Target, a TerB family tellurite resistance protein from Myxococcia: MLDQLDRRDRLRLVEFVCSFAWADLEVKPEERVFISRLISRLELDEEENLKVQQWLDRPPSLDGLDPISIPPAHRRIFLEEIEGLIESDGEVSEEERDSLEIFKQLLGD

Starting antibody Fv, heavy and light chains, each numbered sequentially: VH: EVQLQQSGTVLARPGASVKMSCEASGYTFTTREIHWLKKRPGQGLEWIGTINPRKGETSYNQRFKGKAKLTAVTSTSTAYMELSSLTNEDSAVYYCTRTVGFFGFLILIAYWGQGTTLTVSS VL: DIQMTQTTSSLSASLGDRVTISCRASQDIGYYLTWYQQKPDGTVKLLIYYASFLYSGVPSRFSGSGSGTDYSLTISNLEQEDVANYFCQQSRSLPWTFGGGTKLEIK

The predicted pose of the binder on its target:
């Protein structure tokens, strides 16, 4: 599943996941654990991991994050990881739910 | 449910400073940025800047640097904007707003205060 | 800064009409275009985001279209409650910039 993503798409997946983690203007400890496990599962290298650490300190920028550009074959993977992130502490905030609904609408469902 | 209640109409003289408020309710204040907008008659809205109420971090439109100062008090869930060195050009309706969406892609101004009217006259 | 232009400042139409409001950006904004409605009482609602997506709770008689620099809002089957000021916003880059608005009135 995750091994179907090339290195660029793997980094983009983590960028979207970090963007959702900042929905509440902070990255919660449970979300940090989830993202750390995702980094390992994606086998990100040292340079890529450094970039993710920057996104854990400050939200990703607005540039280049377009859900519509996600290939249809990958959209389920992205959605599953984002859902896993926002459920990582057992509760989904209203802010996270709003962001998820917008994301789903842009993906075509 | 989500509400942004702004302070009342302000009458001020040129050269003065004013501070207006935006009290948030219906959500956890520290979870979303507050954006401030200016509306003058016959013109489009202007984006003044934003504040992250959790950390107090701000970002300003260059046009409003030195004119506007944004602050937030988390214990009262209230954002503030101070306008200094007032001129007739500062006469406008000012809105505080809250966004939805995600930081890296799509940020939507979904919730609006009712506006605060500032009139600057000699 | 990206300039947003709505050349029609006011528009008059009848109940049941189909109206189209235009918005033009000074440069390509890549669908990062949002439409808002401001009622006469001053309340503001988000209608359309990313050029064509209907925000939650917005009636389906509202629709958006466009690309690049040219965007449109269409209201089908015009109702009395649609009397409002309609304005566009680009969110491609900071500072966010807004169109001057188009006031819609019912004859």
């Amino acid at each position: 599943m995750l091994d179907q993503l090339d290195r660029r798409d793997r980094l983009r997946l983590v960028e979207f996941v970090c963007s959702f983690a900042w929905a509440d203007l902070e990255v919660k400890p449970e979300e940090r654990v989830f993202i750390s496990r995702l980094i390992s599962r994606l086998e990100l290298d040292e340079e890529e991991n450094l970039k993710v650490q920057q996104w854990l300190d400050r939200p990703p920028s607005l540039d280049g994050l377009d859900p519509i550009s996600i290939p249809p074959a990958h959209r389920r993977i992205f959605l599953e990881e984002i859902e896993g992130l926002i459920e990582s502490d057992g509760e989904v905030s209203e802010e996270e739910r709003d962001s998820l609904e917008i994301f789903k609408q842009l993906l075509g469902d | 449910e989500v509400q942004l209640q702004q302070s009342g109409t302000v009458l001020a003289r040129p050269g003065a400073s004013v501070k207006m408020s935006c009290e948030a309710s219906g959500y956890t204040f520290t979870t979303r940025e507050i954006h401030w907008l200016k509306k003058r008659p016959g013109q489009g809205l202007e984006w003044i800047g934003t504040i992250n109420p959790r950390k107090g971090e701000t970002s300003y439109n260059q046009r409003f640097k030195g004119k506007a100062k944004l602050t937030a008090v988390t214990s009262t869930s209230t954002a503030y904007m101070e306008l200094s060195s007032l001129t007739n050009e500062d006469s406008a309706v000012y809105y505080c707003t809250r966004t939805v969406g995600f930081f890296g892609f799509l940020i939507l101004i979904a919730y609006w205060g009712q506006g605060t009217t500032l009139t600057v006259s000699s | 800064d990206i300039q947003m232009t709505q050349t029609t400042s006011s528009l008059s139409a009848s109940l049941g009409d189909r109206v189209t409001i235009s918005c033009r950006a000074s440069q390509d904004i890549g669908y990062y275009l949002t439409w808002y409605q401001q009622k006469p009482d001053g309340t503001v609602k988000l209608l359309i985001y990313y050029a064509s997506f209907l925000y939650s709770g917005v009636p389906s008689r509202f629709s958006g279209s466009g690309s690049g620099t040219d965007y449109s809002l269409t209201i089908s089957n015009l109702e009395q409650e649609d009397v409002a000021n309609y304005f566009c916003q680009q969110s491609r880059s900071l500072p966010w910039t807004f169109g001057g608005g188009t006031k819609l009135e019912i004859k």

The site is largely helical. It combines acidic residues (Asp24, Glu26, Asp66, Glu95) with hydrophobic ones, including Leu25, Pro67, Ile68, Ile102 and Leu106. Heavy CDR-H1 and CDR-H2 face the area around Leu25 and Glu95, CDR-H3 reaches toward Trp22 and Pro67, and the light chain covers Ile68 and Leu106.

Every structure here, and every verdict on whether binding rises, falls or holds, comes from computation rather than measurement. Each mutant is compared with the template, the best design up to that point.

## Mutant 1

Q: What does heavy p.Glu33Phe + p.Phe105Ala do?

A: The pair is predicted to weaken binding. Heavy Phe33 rests on target Leu25, as glutamate did. In CDR-H3, Ala105 gives up the ring's contacts with target Leu65 and Pro67 and forms a backbone hydrogen bond with Leu62. Lost hydrophobic coverage may be the cost, although heavy Phe103 picks up target Pro67 and Ile102.

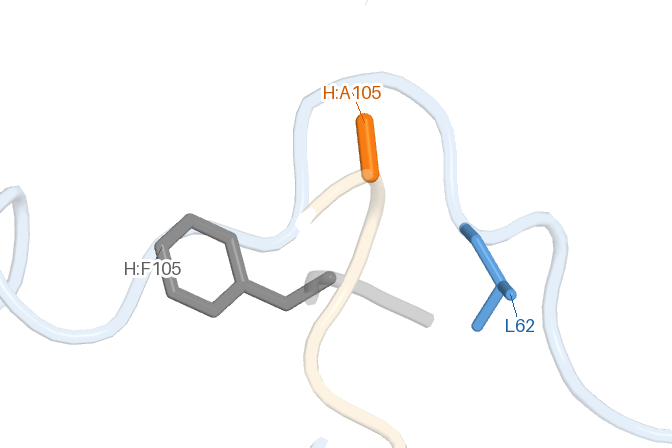
Heavy p.Phe105Ala by target Leu62, with the old binder overlaid on the new pose, the old side chain gray, the new orange and target residues blue. Here and below, any dashes link polar atoms that lie close in one sampled model; the text counts only contacts that most of the models share.

## Mutant 2

Q: How does heavy p.Phe103Ser + light p.Tyr49Gln fare?

A: It is less likely to bind, by the model. Heavy Phe103 lay against target Trp22, which serine only grazes. Light framework Tyr49 covered target Ile102 and Leu106 and hydrogen-bonded to Gln105, while glutamine makes little contact. Both swaps replace rings with smaller polar groups, probably leaving hydrophobic surface uncovered.

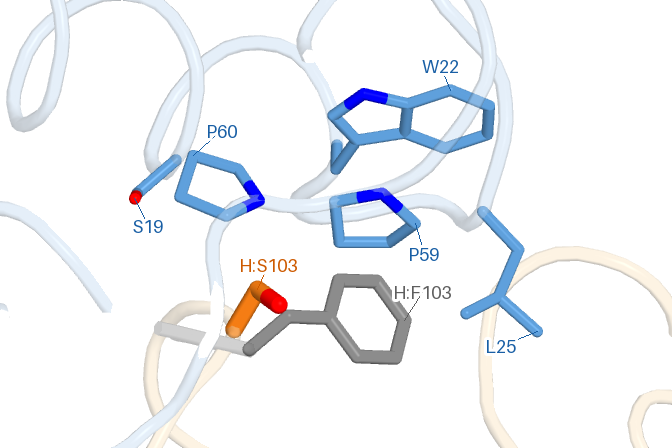
Heavy p.Phe103Ser with target Ser19, Trp22, Leu25, Pro59 and Pro60.

## Mutant 3

Q: What follows from heavy p.Arg54Lys + p.Phe105Leu?

A: Predicted binding is about unchanged. In CDR-H2, lysine preserves the salt bridge to target Glu26. Heavy Leu105 loses target Leu65 and Pro67, but neighboring heavy Leu106 takes over Pro67, which may compensate. The starting design remains the template.

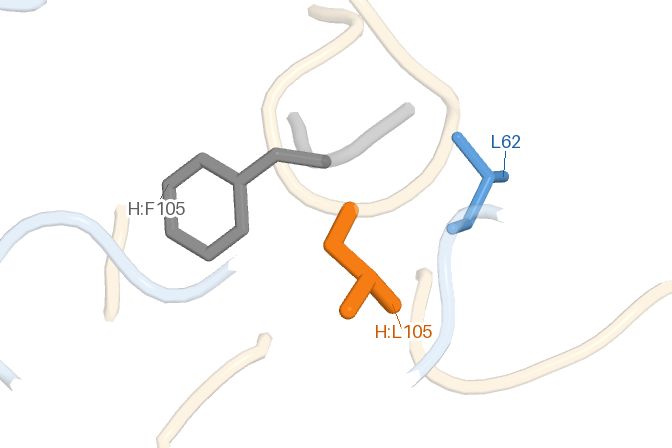
Heavy p.Phe105Leu by target Leu62, with the old binder overlaid on the new pose.

## Mutant 4

Q: And heavy p.Phe103Trp + p.Phe105Leu?

A: The predicted effect is positive, and this becomes the template. Heavy residue 103 shifts from target Trp22 to Pro67 and Ile102, both good partners for a broad ring. Heavy Leu105 leaves target Leu65 and Pro67 for Asp63. Elsewhere, heavy Leu108 reaches target Ile102, and new hydrogen bonds join light Tyr32 to target Asp66 and heavy Arg54 to the target's Leu25 backbone. The gain may come from this wider rearrangement.

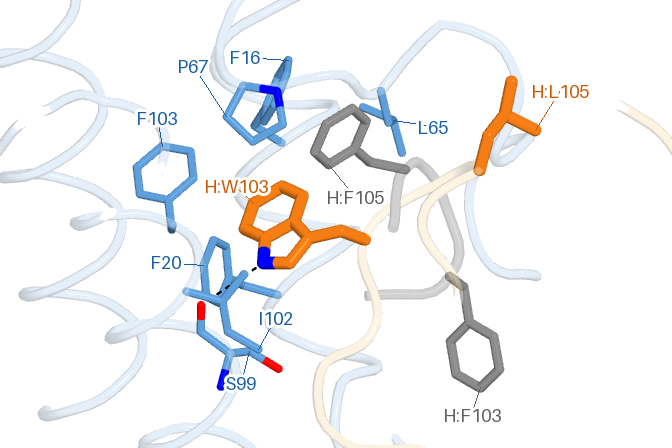
Heavy p.Phe103Trp + p.Phe105Leu near target Phe20, Pro67, Ile102 and Phe103, with the old binder overlaid on the new pose.

## Mutant 5

Q: How does heavy p.Asn52Trp + p.Arg54Lys compare?

A: It is expected to be a much weaker binder. Heavy Asn52 brushed target Leu25, but tryptophan finds no stable partner. Heavy Lys54 lacks arginine's bonds to target Glu26 and the Leu25 backbone, and heavy Glu33 loses Leu25 too. Since lysine kept the salt bridge in mutant 3, the bulky tryptophan may be displacing CDR-H2.

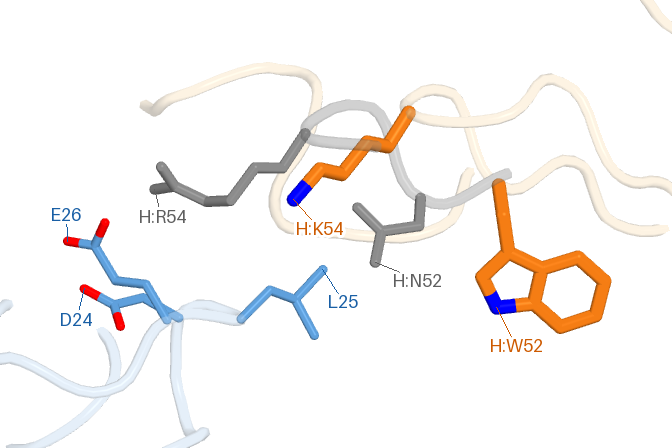
Heavy p.Asn52Trp + p.Arg54Lys with target Asp24, Leu25 and Glu26.

## Mutant 6

Q: What comes of heavy p.Thr31Gln + light p.Phe53Leu?

A: The predicted effect is roughly neutral, so the template stays. In CDR-H1, Gln31 still meets target Asp24 but drops threonine's hydrogen bond to Glu95. In CDR-L2, Leu53 keeps target Gln105 and Leu106 while losing Ile68. Neither lost contact appears essential.

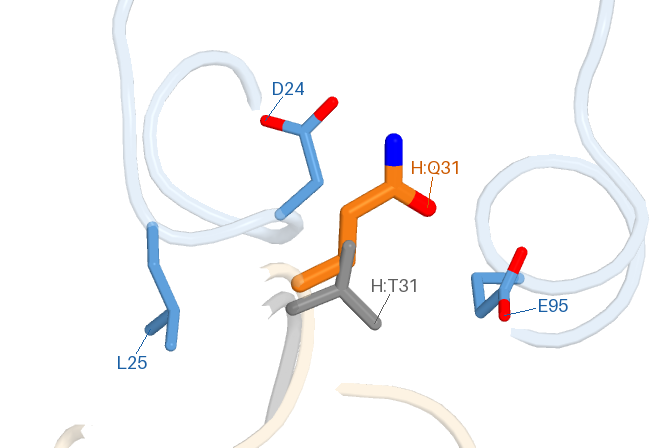
Heavy p.Thr31Gln with target Asp24, Leu25 and Glu95.

## Mutant 7

Q: What does heavy p.Tyr27Ile + p.Arg32Leu do?

A: It is computed to be strongly unfavorable. Heavy residue 27 only skims target Glu95 in either form. Heavy Arg32 lay along Glu95 and hydrogen-bonded to its backbone, which a leucine side chain cannot do. Losing that polar anchor is the likelier cause, though the swaps are not separated.

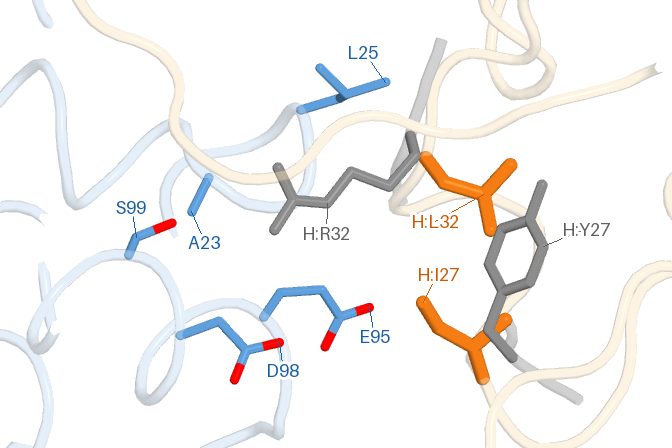
Heavy p.Tyr27Ile + p.Arg32Leu near target Ala23, Leu25, Glu95 and Ser99.

## Mutant 8

Q: What about heavy p.Arg32Phe + light p.Phe53Gly?

A: This mutant is far less likely to bind, by the model. It yields no reliable placement, so its new contacts are unknown. Phenylalanine cannot supply heavy Arg32's hydrogen bond to target Glu95, and glycine removes the light-chain ring that covered target Ile68, Gln105 and Leu106. Either loss could matter.

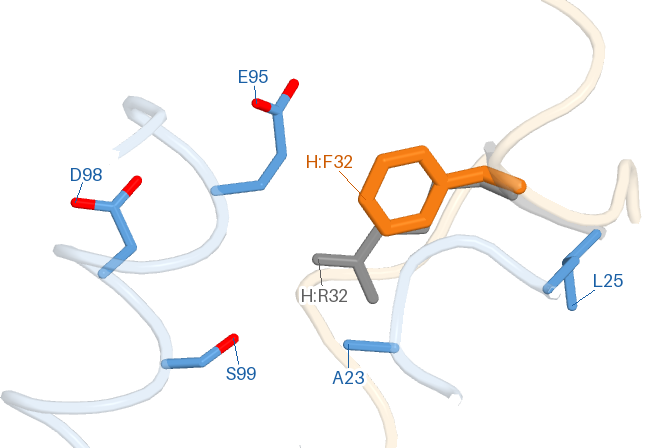
Heavy p.Arg32Phe with target Ala23, Leu25, Glu95, Asp98 and Ser99.

## Mutant 9

Q: How does heavy p.Phe102Tyr fare?

A: Binding is predicted to stay about level, and the template is retained. This CDR-H3 ring moves from target Ser19 and Phe20 to Trp22 and Ala23, and its backbone hydrogen-bonds to Ser99. Heavy Arg54 loses its bond to the target's Leu25 backbone. The exchanges seem to cancel.

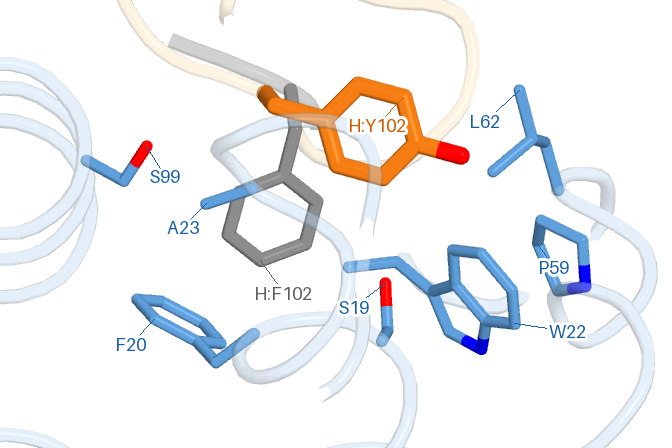
Heavy p.Phe102Tyr near target Ser19, Phe20, Trp22, Ala23 and Ser99.

## Mutant 10

Q: What follows from heavy p.Leu106Ile + light p.Tyr32Gln?

A: The predicted effect is negative. In CDR-H3, Ile106 meets target Ile102 and Leu106, where leucine made only slight contact. However, Gln32 in CDR-L1 loses tyrosine's hydrogen bond to target Asp66, perhaps through shorter reach, and heavy Leu105 leaves target Asp63. These losses apparently outweigh the added packing.

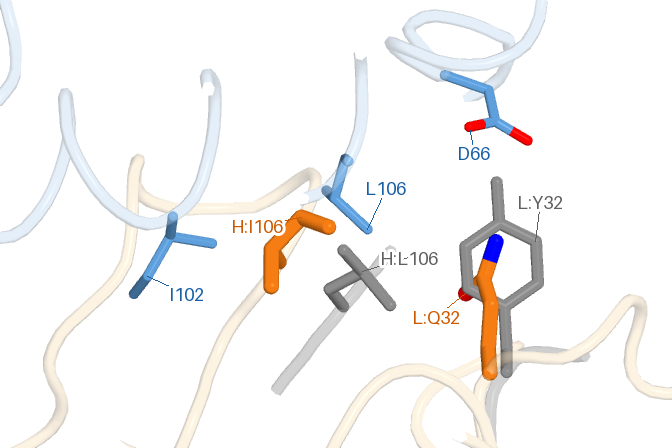
Heavy p.Leu106Ile + light p.Tyr32Gln with target Asp66, Ile102 and Leu106.

## Mutant 11

Q: And heavy p.Arg54Asn + p.Gly104Met?

A: Together they are predicted to weaken binding. Short, neutral heavy Asn54 loses both the salt bridge to target Glu26 and the bond to the Leu25 backbone. Heavy Met104 settles against target Leu62, which glycine scarcely reached, while light Tyr49 loses its bond to target Gln105. The missing charge pair is a plausible cause, but replacing glycine may also constrain CDR-H3.

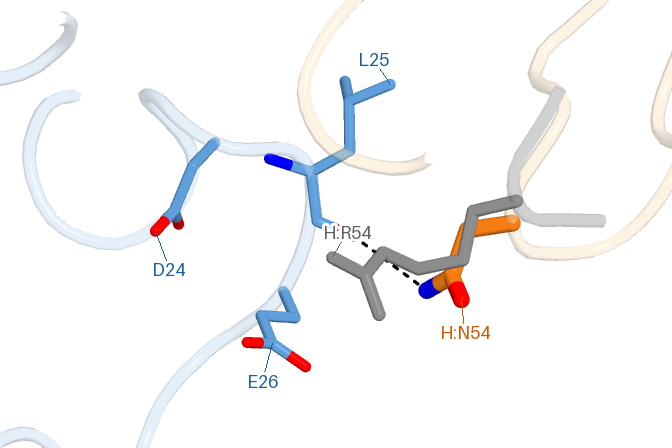
Heavy p.Arg54Asn with target Asp24, Leu25 and Glu26.

## Mutant 12

Q: What does heavy p.Phe102Lys do?

A: It is computed to be favorable and becomes the template. Lysine gives up the ring's contacts with target Ser19 and Phe20 and only brushes Ser99, so its own contacts do not explain the gain. The benefit may be indirect: heavy Arg32 gains a salt bridge to target Asp24, and heavy Trp103 reaches target Ser99. Added positive charge may also suit this acidic site.

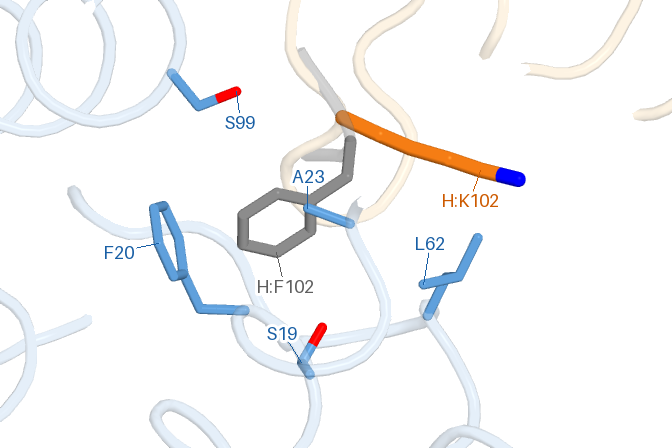
Heavy p.Phe102Lys near target Ser19, Phe20, Ala23 and Ser99.

## Mutant 13

Q: How does heavy p.Arg32Gln + p.Asn52Ile compare?

A: It is about as likely to bind, by the model, and is not carried forward. Heavy Gln32 loses the salt bridge to target Asp24 but keeps the Ala23 backbone hydrogen bond and the Glu95 contact. Heavy Ile52 grazes target Leu25, as asparagine did. Alongside mutants 7 and 8, this suggests hydrogen bonding matters more than charge at heavy 32.

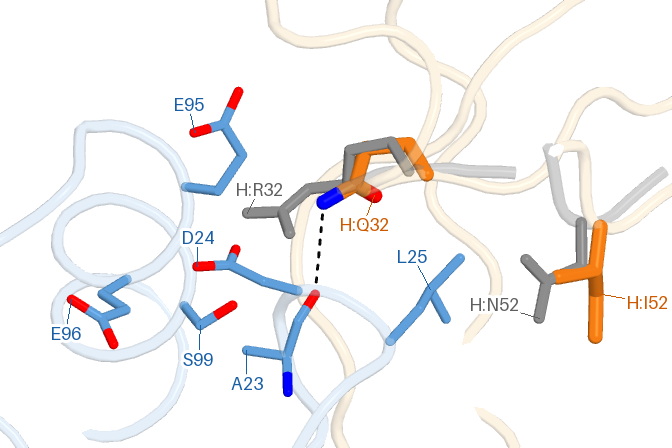
Heavy p.Arg32Gln + p.Asn52Ile near target Ala23, Asp24, Leu25 and Glu95.

## Mutant 14

Q: What comes of heavy p.Thr31Arg + p.Trp103Phe?

A: The mutant is expected to be a stronger binder and takes over as template. Heavy Thr31 simply touched target Asp24, whereas arginine forms salt bridges with Asp24 and Glu95, despite the like charge of target Lys28 nearby. The restored heavy Phe103 covers less than tryptophan but keeps target Ser99 and Ile102 and adds Leu106. Heavy Thr28 and Arg32 also gain hydrogen bonds. Charge pairing plausibly helps, though neither swap is tested alone.

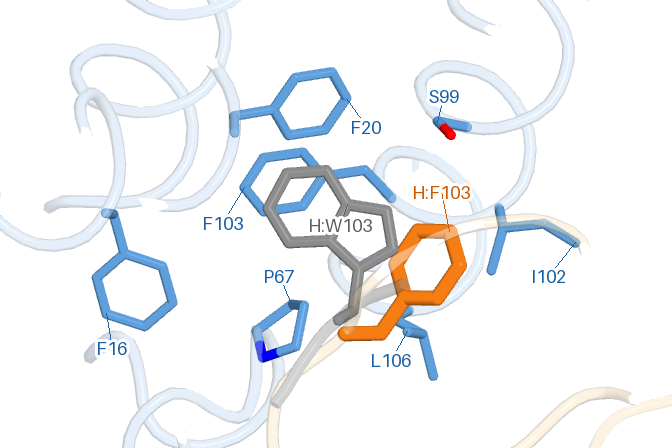
Heavy p.Trp103Phe near target Phe20, Pro67, Ser99, Ile102, Phe103 and Leu106.

## Mutant 15

Q: What about heavy p.Tyr111Trp + light p.Tyr49Phe?

A: The pair is predicted to strengthen binding, and both swaps are kept. Heavy residue 111, in CDR-H3, remains at the fringe of target Asp98. Light Phe49 loses the hydrogen bond to target Gln105 but lies against Ile102, Gln105 and Leu106. Heavy Val100 gains a backbone bond to target Ser99, while heavy Arg31 loses its salt bridge to target Asp24. These contacts do not clearly explain the gain.

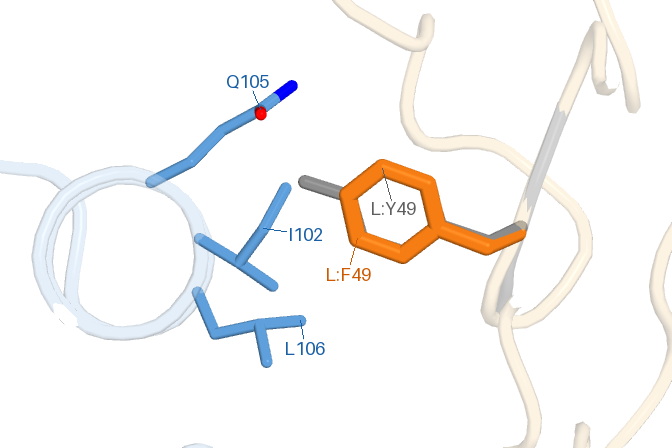
Light p.Tyr49Phe with target Ile102, Gln105 and Leu106.

## What the target wants

The best design overall is mutant 15: VH: EVQLQQSGTVLARPGASVKMSCEASGYTFTRREIHWLKKRPGQGLEWIGTINPRKGETSYNQRFKGKAKLTAVTSTSTAYMELSSLTNEDSAVYYCTRTVGKFGLLILIAWWGQGTTLTVSS VL: DIQMTQTTSSLSASLGDRVTISCRASQDIGYYLTWYQQKPDGTVKLLIFYASFLYSGVPSRFSGSGSGTDYSLTISNLEQEDVANYFCQQSRSLPWTFGGGTKLEIK

It carries heavy p.Thr31Arg + p.Phe102Lys + p.Phe105Leu + p.Tyr111Trp + light p.Tyr49Phe. It is predicted to bind far more strongly than the start, with a confidently modelled interface.

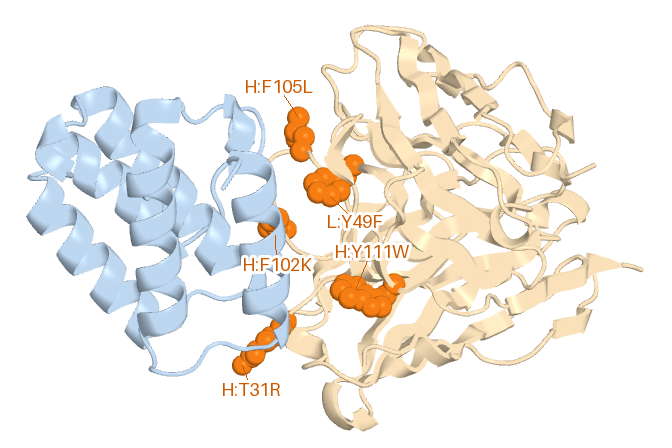
The final complex, with the target pale blue, the binder pale orange and side chains that differ from the start as orange spheres.

Facing target Asp24, Glu26 and Glu95, the predictions favor long, positive or hydrogen-bonding side chains: arginine at heavy 31, arginine or glutamine at heavy 32, and a basic residue at heavy 54. Around target Ile102 and Leu106, they favor aromatic rings at heavy 103 and light 49, with phenylalanine or leucine at light 53. They also favor lysine at heavy 102, leucine at heavy 105, and tyrosine at light 32 to reach target Asp66.

The predictions argue against hydrophobic residues at heavy 32, a bulky ring at heavy 52, a short neutral residue at heavy 54, and shrinking the side chains that cover the hydrophobic patch. These warnings come from paired swaps, so each is an inference.